User: How does my starting antibody Fv sit on its target, a RidA family protein from Actinomycetes?

Target: MRGYVAAMAKPYSDALVAPGPLLFLSGQFPVSSDGEVPGDVAGQTRQVFTNMERLLAGHGADLGDLVKITYYLRHITDLDEFRSALSDCLPRGHRPAGTLVEVSGLVDPRYLVQVEGIASLGER

Starting design: VH: QVQLVQSGAEVKKPGASVKVSCKASGYLTIRSAIHWVRQAPGQGLEWMGYINMVGGRTKYNEKFKGKATMTSDTSASTAYMELSSLRSDDTAVYYCARGSEEDAEIFYYWGQGTTVTVSS VL: DIVMTQSPSTLSASVGDRVTITCKASQSIEIWVAWYQQKPGKAPKLLISDASTLESGVPSRFSGSGSGTEFTLTISSLQPDDFATYFCQQYLRGPLTFGQGTKLEIK

Computed backbone of the complex, before any changes:
């Protein structure tokens, strides 16, 4: 992995052990329930995590329960802006296992980011 | 069919504590969060937090941290909420409520309410 | 916290009237709003979810609309059973919050 990982502190753990049961989240798109898609990657990142928070809350969980997150970026040149927005979205000090990749496309040409995750619902 | 039955009304003095129960009928899953909602006399509804009946995971509205303690007894299908260090402004009706399988945060099912009166 | 502000606080109306109750959110809550009816001495009853979805068993004279920050509950032809207090609730993000309520009274 390249970029400013060292300057921004590692936002992930190399490995985690998590108790079950596990909640698997389908990839979340940067679209609001009323159909709006923010115009930049920062806004889209915040929207994806809003959608993820709502989905987690429907199962009695929150972002602090995420143990694995996979980030799909349309353009790797958005990495710095994405990571800045991400740092505002995740609970401070929470470092799930993570994967970030650039993809050649997402299902809608407006989408700059998609995120999927796994949460642990076990006792904390 | 889910039904929520709460313990009866309580009259308490300032400084005391009270523990309200909410018994759920029907199958309880990890999605069976029980929420607590307060309604002071003549006032609106105020969300206090929830407890997940399986596993005991809790989330509190910050306003009620330290005042309310939510617990559960899964074998009895019962959620509890204890209010400590009662004051007169804790006088209210306390409801338990539950959502659906699809969304735990919309309340399809409500207990009948438990009136807690705090007076000297 | 997301603040939900209802208007009016009290509404006087007659049987057969069309009434509208408004709920405003302090920030966008997309469509994540529910509406409840509460009669004196009773627990609230869910009427509308997701801004506009009528719940099973709720009369079709009730409807909801809106998105973003402004939402309405409409009763198209008021019936005697509809005199109650109505609350909106947001569930985009915790803490869950309710509007202060609108008391619908017989004129």
């Amino acid at each position: 992995m390249r970029g400013y990982v060292a300057a921004m502190a590692k936002p992930y753990s190399d490995a985690l052990v998590a108790p079950g049961p596990l909640l698997f989240l389908s990839g979340q798109f940067p679209v609001s329930s009323d159909g709006e898609v923010p115009g930049d990657v920062a806004g889209q990142t915040r929207q994806v995590f809003t959608n993820m928070e709502r989905l987690l809350a429907g199962h009695g969980a929150d972002l602090g329960d995420l143990v694995k997150i996979t980030y799909y970026l349309r353009h790797i040149t958005d990495l710095d802006e994405f990571r800045s927005a991400l740092s505002d979205c995740l609970p401070r000090g929470h470092r799930p296992a993570g994967t970030l990749v650039e993809v050649s496309g997402l299902v809608d040409p407006r989408y700059l980011v998609q995120v999927e995750g796994i949460a642990s619902l076990g006792e904390r | 069919q889910v039904q929520l039955v709460q313990s009866g009304a309580e009259v308490k003095k300032p400084g005391a504590s009270v523990k309200v129960s909410c018994k759920a009928s029907g199958y309880l899953t990890i999605r069976s969060a029980i929420h607590w909602v307060r309604q002071a006399p003549g006032q609106g509804l105020e969300w206090m937090g929830y407890i997940n009946m399986v596993g005991g995971r809790t989330k509190y509205n910050e306003k009620f941290k330290g005042k309310a303690t939510m617990t559960s007894d899964t074998s009895a299908s019962t959620a509890y909420m204890e209010l400590s260090s009662l004051r007169s402004d804790d006088t209210a009706v306390y409801y338990c409520a539950r959502g659906s399988e699809e969304d735990a945060e919309i309340f399809y099912y409500w207990g009948q309410g438990t009136t807690v009166t705090v007076s000297s | 916290d997301i603040v939900m502000t209802q208007s009016p606080s009290t509404l006087s109306a007659s049987v057969g009237d069309r009434v509208t109750i408004t709920c405003k959110a302090s920030q966008s809550i997309e469509i994540w709003v529910a509406w409840y009816q509460q009669k004196p001495g009773k627990a609230p009853k869910l009427l509308i979810s997701d801004a506009s979805t009528l719940e099973s068993g709720v009369p079709s004279r009730f409807s909801g609309s809106g998105s973003g920050t402004e939402f309405t509950l409409t009763i198209s032809s008021l019936q005697p059973d509809d005199f109650a207090t109505y609350f909106c609730q947001q569930y985009l993000r915790g803490p869950l919050t309710f509007g202060q309520g609108t008391k619908l009274e017989i004129k």

Expert: The structures are computed, and each effect on binding is a judgment drawn from a predicted interface, not a measurement. H: and L: mark the binder's heavy and light chains, target residues have no prefix, and numbering runs sequentially along each chain.

CDR-H1 rests against Pro21 and His59. CDR-H2 covers Gly60 and forms salt bridges to Asp62 and Asp65, while CDR-H3 reaches the helical residues Arg54 and Ala57. The light chain meets that helix at Gln47, Thr50, Glu53 and Arg54, plus a loop at Ser32 and Ser33. Each round tests a replacement against the template, the best design so far.

User: H:Gly55 in CDR-H2 only grazes Glu123. Should H:G55L be avoided?

Expert: No, it boosts predicted binding and joins the template. Leucine nestles against Pro21 and Leu121, probably covering a hydrophobic patch that glycine cannot reach. Elsewhere, H:Arg31 and H:Ala104 gain contacts with Gly58, while H:Asp103 loses its salt bridge to Arg54.

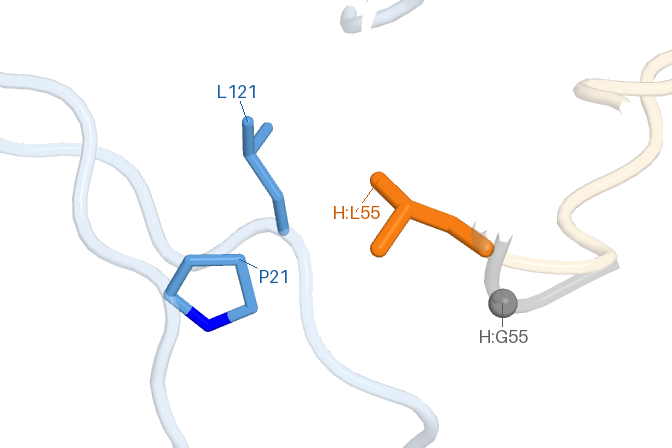
H:G55L beside Pro21 and Leu121, with the old side chain gray, the new one orange and target residues blue. Throughout, dashed lines are the polar contacts of just the one model drawn; the text counts only contacts that most of the models share.

User: L:Trp32 in CDR-L1 lies against Ser33 and Arg54. True or false: L:W32Q would cost some binding.

Expert: True, the predicted loss is large, so tryptophan stays. The variant cannot be placed reliably on the target. The broad ring likely gives Arg54 a surface that glutamine cannot supply.

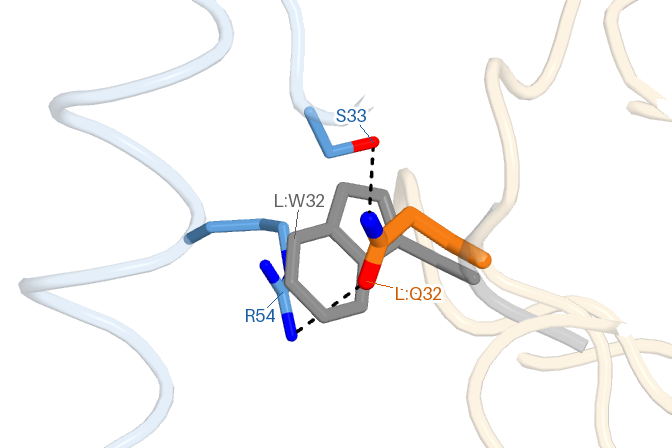
L:W32Q with the target's Ser33 and Arg54.

User: H:Ala33 in CDR-H1 has no consistent target contact. I need a binder at least as good as the template. Does H:A33I clear that bar?

Expert: Yes, it surpasses it in the predictions and is carried forward. Isoleucine brushes His59 and Gly60, perhaps filling a gap. The bridge from H:Asp103 to Arg54 returns, although H:Arg31 loses contacts with Gly58 and His59, and L:Leu92 with Thr50.

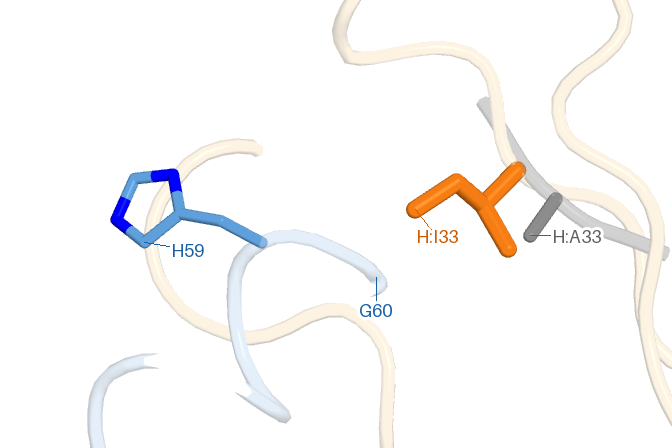
H:A33I with the target's His59 and Gly60.

User: L:Gly94 in CDR-L3 also lacks a steady contact. Should L:G94L be avoided?

Expert: Yes, predicted binding drops sharply, and the template stands. Leucine finds no partner either, and L:Leu92 regains Thr50, so the contacts don't explain it. The loop may need glycine's small size or backbone freedom.

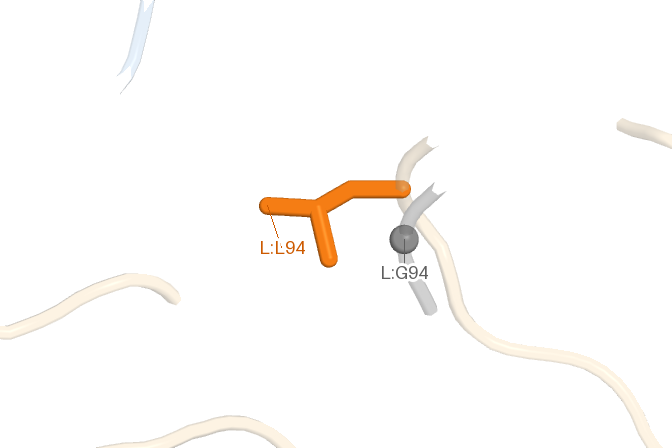
L:G94L, with no target residue near enough to draw.

User: H:Glu105 in CDR-H3 leans on Ala57. True or false: H:E105A would cost some binding.

Expert: False; it gains predicted binding and becomes the template. Alanine only skims Arg54 and Ala57. H:Arg57 adds a hydrogen bond to the Gly60 backbone, H:Lys59 bridges to Asp65, and L:Leu92 meets Thr50. Hydrogen bonds from L:Ile31 to Ser33 and L:Arg93 to Thr50 disappear. Removing a charge that had no salt bridge to the target may let the interface settle better.

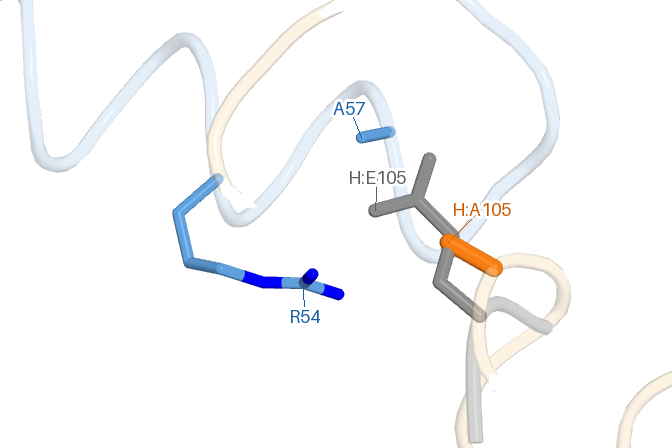
H:E105A with the target's Arg54 and Ala57.

User: H:Lys59 in CDR-H2 now pairs with Asp62 and Asp65. Is H:K59R at least as good as the template?

Expert: Yes, it roughly matches it in predicted binding, though lysine stays. Arginine keeps both salt bridges while coming near the similarly charged Arg124. Either positive side chain seems to serve.

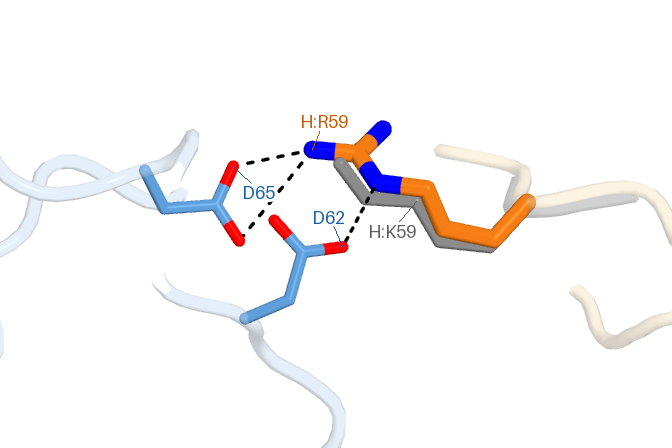
H:K59R with the target's Asp62 and Asp65.

User: H:Arg57 in CDR-H2 hydrogen-bonds to the Gly60 backbone, pairs with Asp65 and rests on Leu121. Should H:R57L be avoided?

Expert: Yes, modelled binding drops, so arginine remains. Leucine touches those residues only lightly, H:Lys59 ends up near Arg124, and H:Ala105 settles on Ala57. Losing the salt bridge and hydrogen bond is the likely cost.

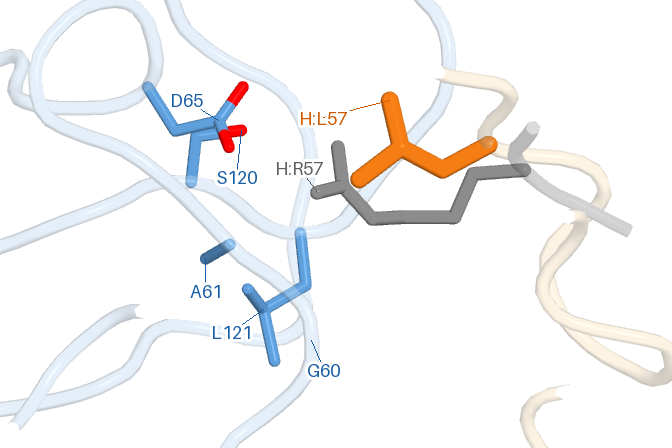
H:R57L with the target's Gly60, Asp65 and Leu121.

User: L:Leu92 in CDR-L3 sits against Thr50. True or false: L:L92K would cost some binding.

Expert: True, much of the predicted binding is lost, and leucine is kept. Lysine still reaches Thr50, but the binder shifts on the target. A positive charge may be unwelcome so near Arg54.

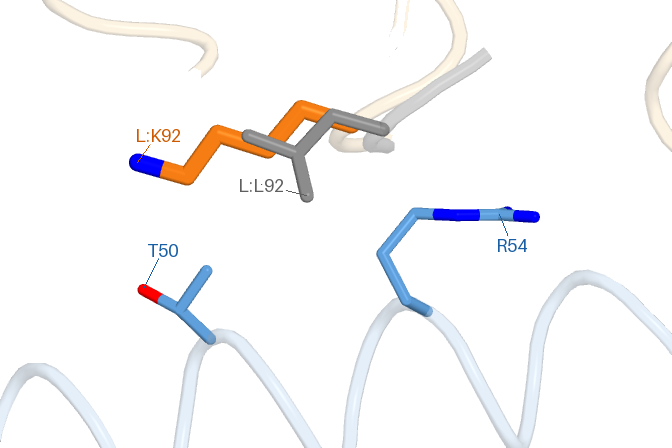
L:L92K with the target's Thr50 and Arg54.

User: Its neighbor L:Arg93 lies along Glu53 and forms a salt bridge with it. Does L:R93K clear the template's bar?

Expert: Yes, it is predicted to be about level, leaving the template unchanged. Lysine stays against Glu53 without the salt bridge, which suggests that this bridge adds little.

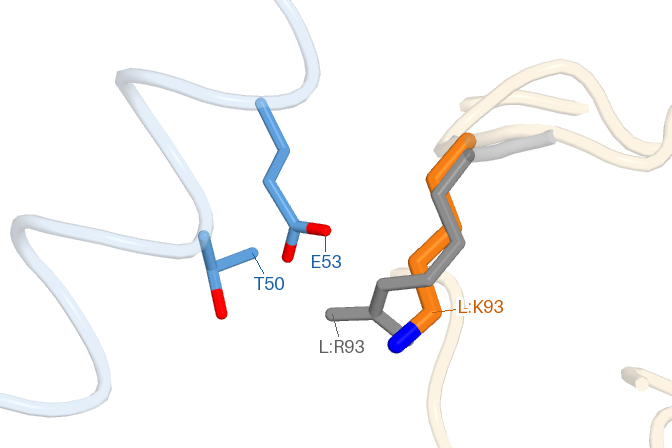
L:R93K with the target's Thr50 and Glu53.

User: In the current template, H:Arg31 in CDR-H1 rests on His59 and hydrogen-bonds to it. Should H:R31N be avoided?

Expert: Not necessarily; it's predicted to be neutral, and the template holds. Asparagine hardly reaches His59, while H:Ile30 gains contact with Pro21, possibly compensating.

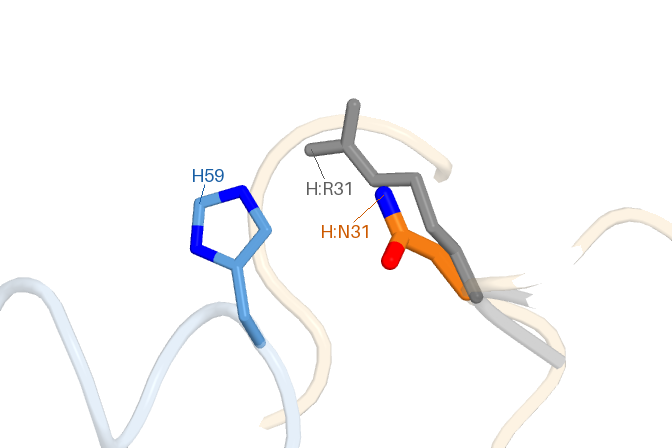
H:R31N with the target's His59.

User: H:Asp103 in CDR-H3 forms a salt bridge with Arg54. True or false: H:D103H would cost some binding.

Expert: True, computed binding falls steeply, so aspartate stays. Histidine lies against Gly58 instead, and H:Ile30 meets Pro21, but L:Tyr91 loses its packing and backbone hydrogen bond with Arg54. Aspartate may both balance that arginine's charge and help position it.

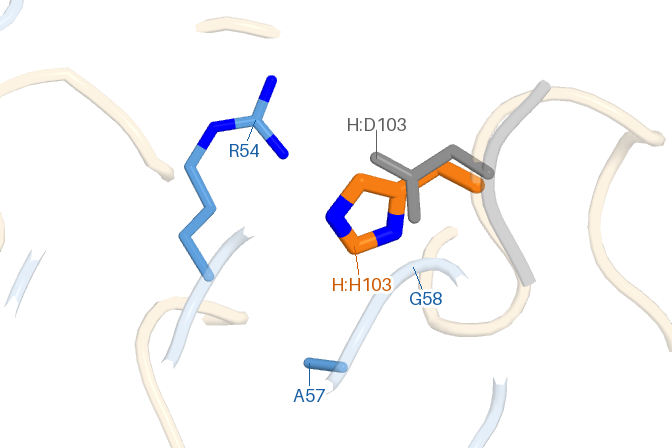
H:D103H with the target's Arg54, Ala57 and Gly58.

User: Back to H:Arg57, which holds Gly60, Asp65 and Leu121. I need at least the template's binding. Does H:R57F deliver it?

Expert: No, it falls short in the predictions and is set aside. Phenylalanine keeps contact with Leu121 but makes neither polar interaction. As with leucine, a hydrophobic surface apparently cannot replace them.

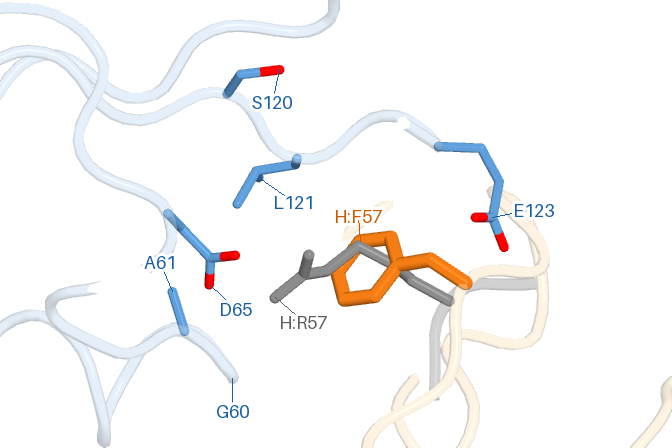
H:R57F with the target's Gly60, Asp65, Leu121 and Glu123.

User: Should L:W32E be avoided, where tryptophan meets Ser33 and Arg54?

Expert: Yes, expected binding drops greatly, and the template keeps tryptophan. No dependable pose emerges from which to read contacts. Glutamate could in principle pair with Arg54, yet it fares like glutamine, pointing to the missing ring as the likely cause.

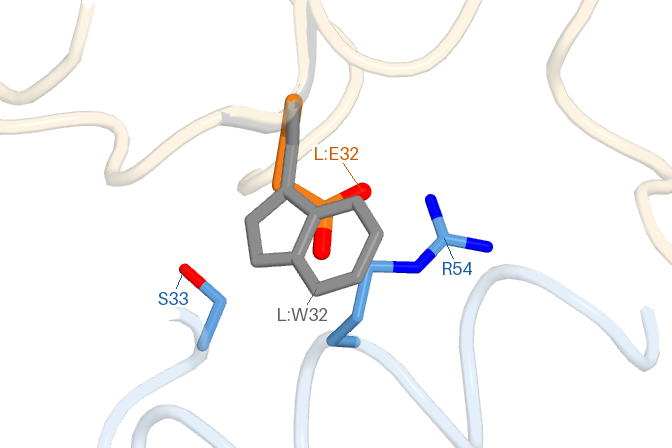
L:W32E laid onto the template's pose, with the target's Ser33 and Arg54.

User: True or false: H:R31E, reversing the charge of the arginine that touches His59, would cost some binding.

Expert: False; predicted binding is retained, with no change of template. Glutamate also hydrogen-bonds to His59, and H:Ala105 gains contact with Ala57. The sign of the charge seems unimportant here.

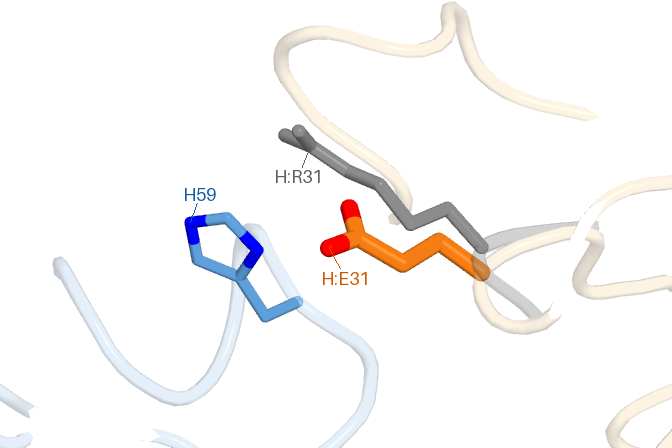
H:R31E with the target's His59.

User: H:D103I replaces the aspartate paired with Arg54. Does it clear the template's bar?

Expert: No, it is predicted to fall far short and is not kept. Isoleucine makes no lasting contact. H:Lys59 loses Asp65, H:Arg57 nears the positive Arg124, and H:Ala104 trades its backbone hydrogen bond with Gly58 for packing, though L:Ile31 regains its bond to Ser33. Both replacements here remove the bridge to Arg54, the likeliest shared cause, although the H:G55L variant improves without it.

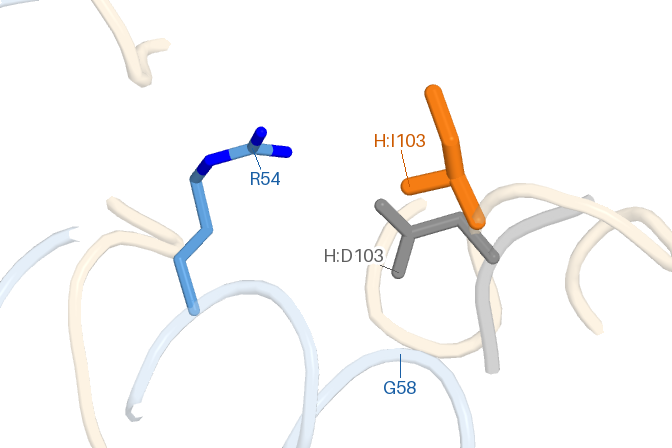
H:D103I with the target's Arg54 and Gly58.

User: Should H:R31H be avoided, given arginine's hydrogen bond and packing with His59?

Expert: Not necessarily; it's neutral in the predictions, so arginine stays. Histidine just grazes His59, and H:Ile30 picks up Pro21. Together with asparagine and glutamate, this suggests a tolerant position.

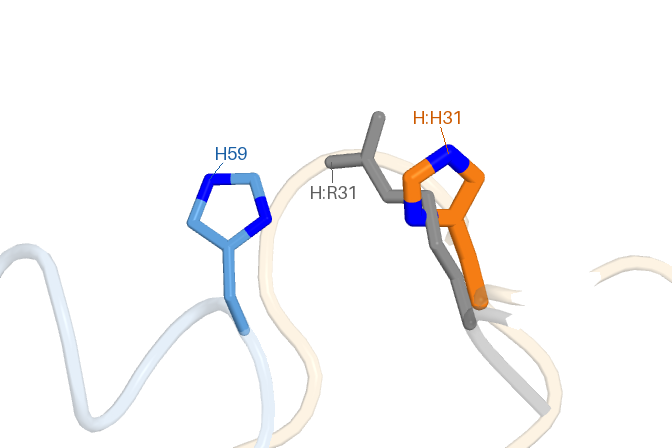
H:R31H with the target's His59.

User: Which design comes out best overall?

Expert: The one carrying H:A33I + H:G55L + H:E105A. Its predicted binding is far better than the start's, and its interface is modelled with confidence.

Final design: VH: QVQLVQSGAEVKKPGASVKVSCKASGYLTIRSIIHWVRQAPGQGLEWMGYINMVLGRTKYNEKFKGKATMTSDTSASTAYMELSSLRSDDTAVYYCARGSEEDAAIFYYWGQGTTVTVSS VL: DIVMTQSPSTLSASVGDRVTITCKASQSIEIWVAWYQQKPGKAPKLLISDASTLESGVPSRFSGSGSGTEFTLTISSLQPDDFATYFCQQYLRGPLTFGQGTKLEIK

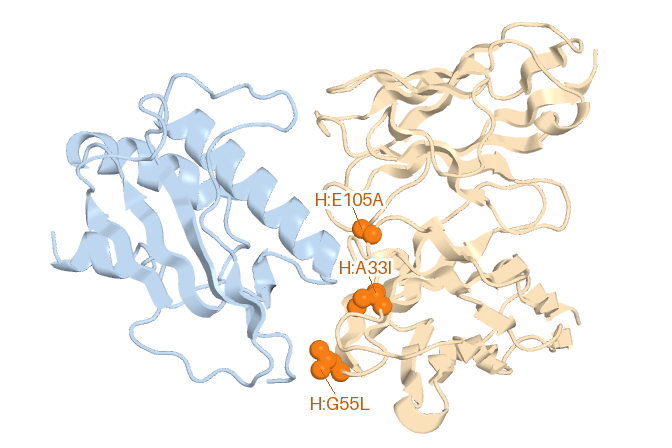
The whole final complex, with the target pale blue, the binder pale orange and side chains that differ from the start as orange spheres.

User: What does this target want from a binder?

Expert: The predictions favor surrounding Arg54 with an acid at H:Asp103 and aromatic rings at L:Trp32 and L:Tyr91, though the tyrosine's role rests on contacts alone. They also favor positive side chains facing Asp62 and Asp65: H:Arg57, and either H:Lys59 or arginine in its place. Hydrophobic side chains suit H:Leu55 against Pro21 and Leu121, H:Ile33 against Gly60, and L:Leu92 against Thr50. Small residues are preferred at H:Ala105 and L:Gly94.

H:Arg31 tolerates varied polar replacements, and L:Arg93 accepts lysine. The predictions argue against trading L:Trp32 for a smaller polar residue, removing the acid at H:Asp103, making H:Arg57 hydrophobic, putting a positive charge at L:Leu92, or adding bulk at L:Gly94.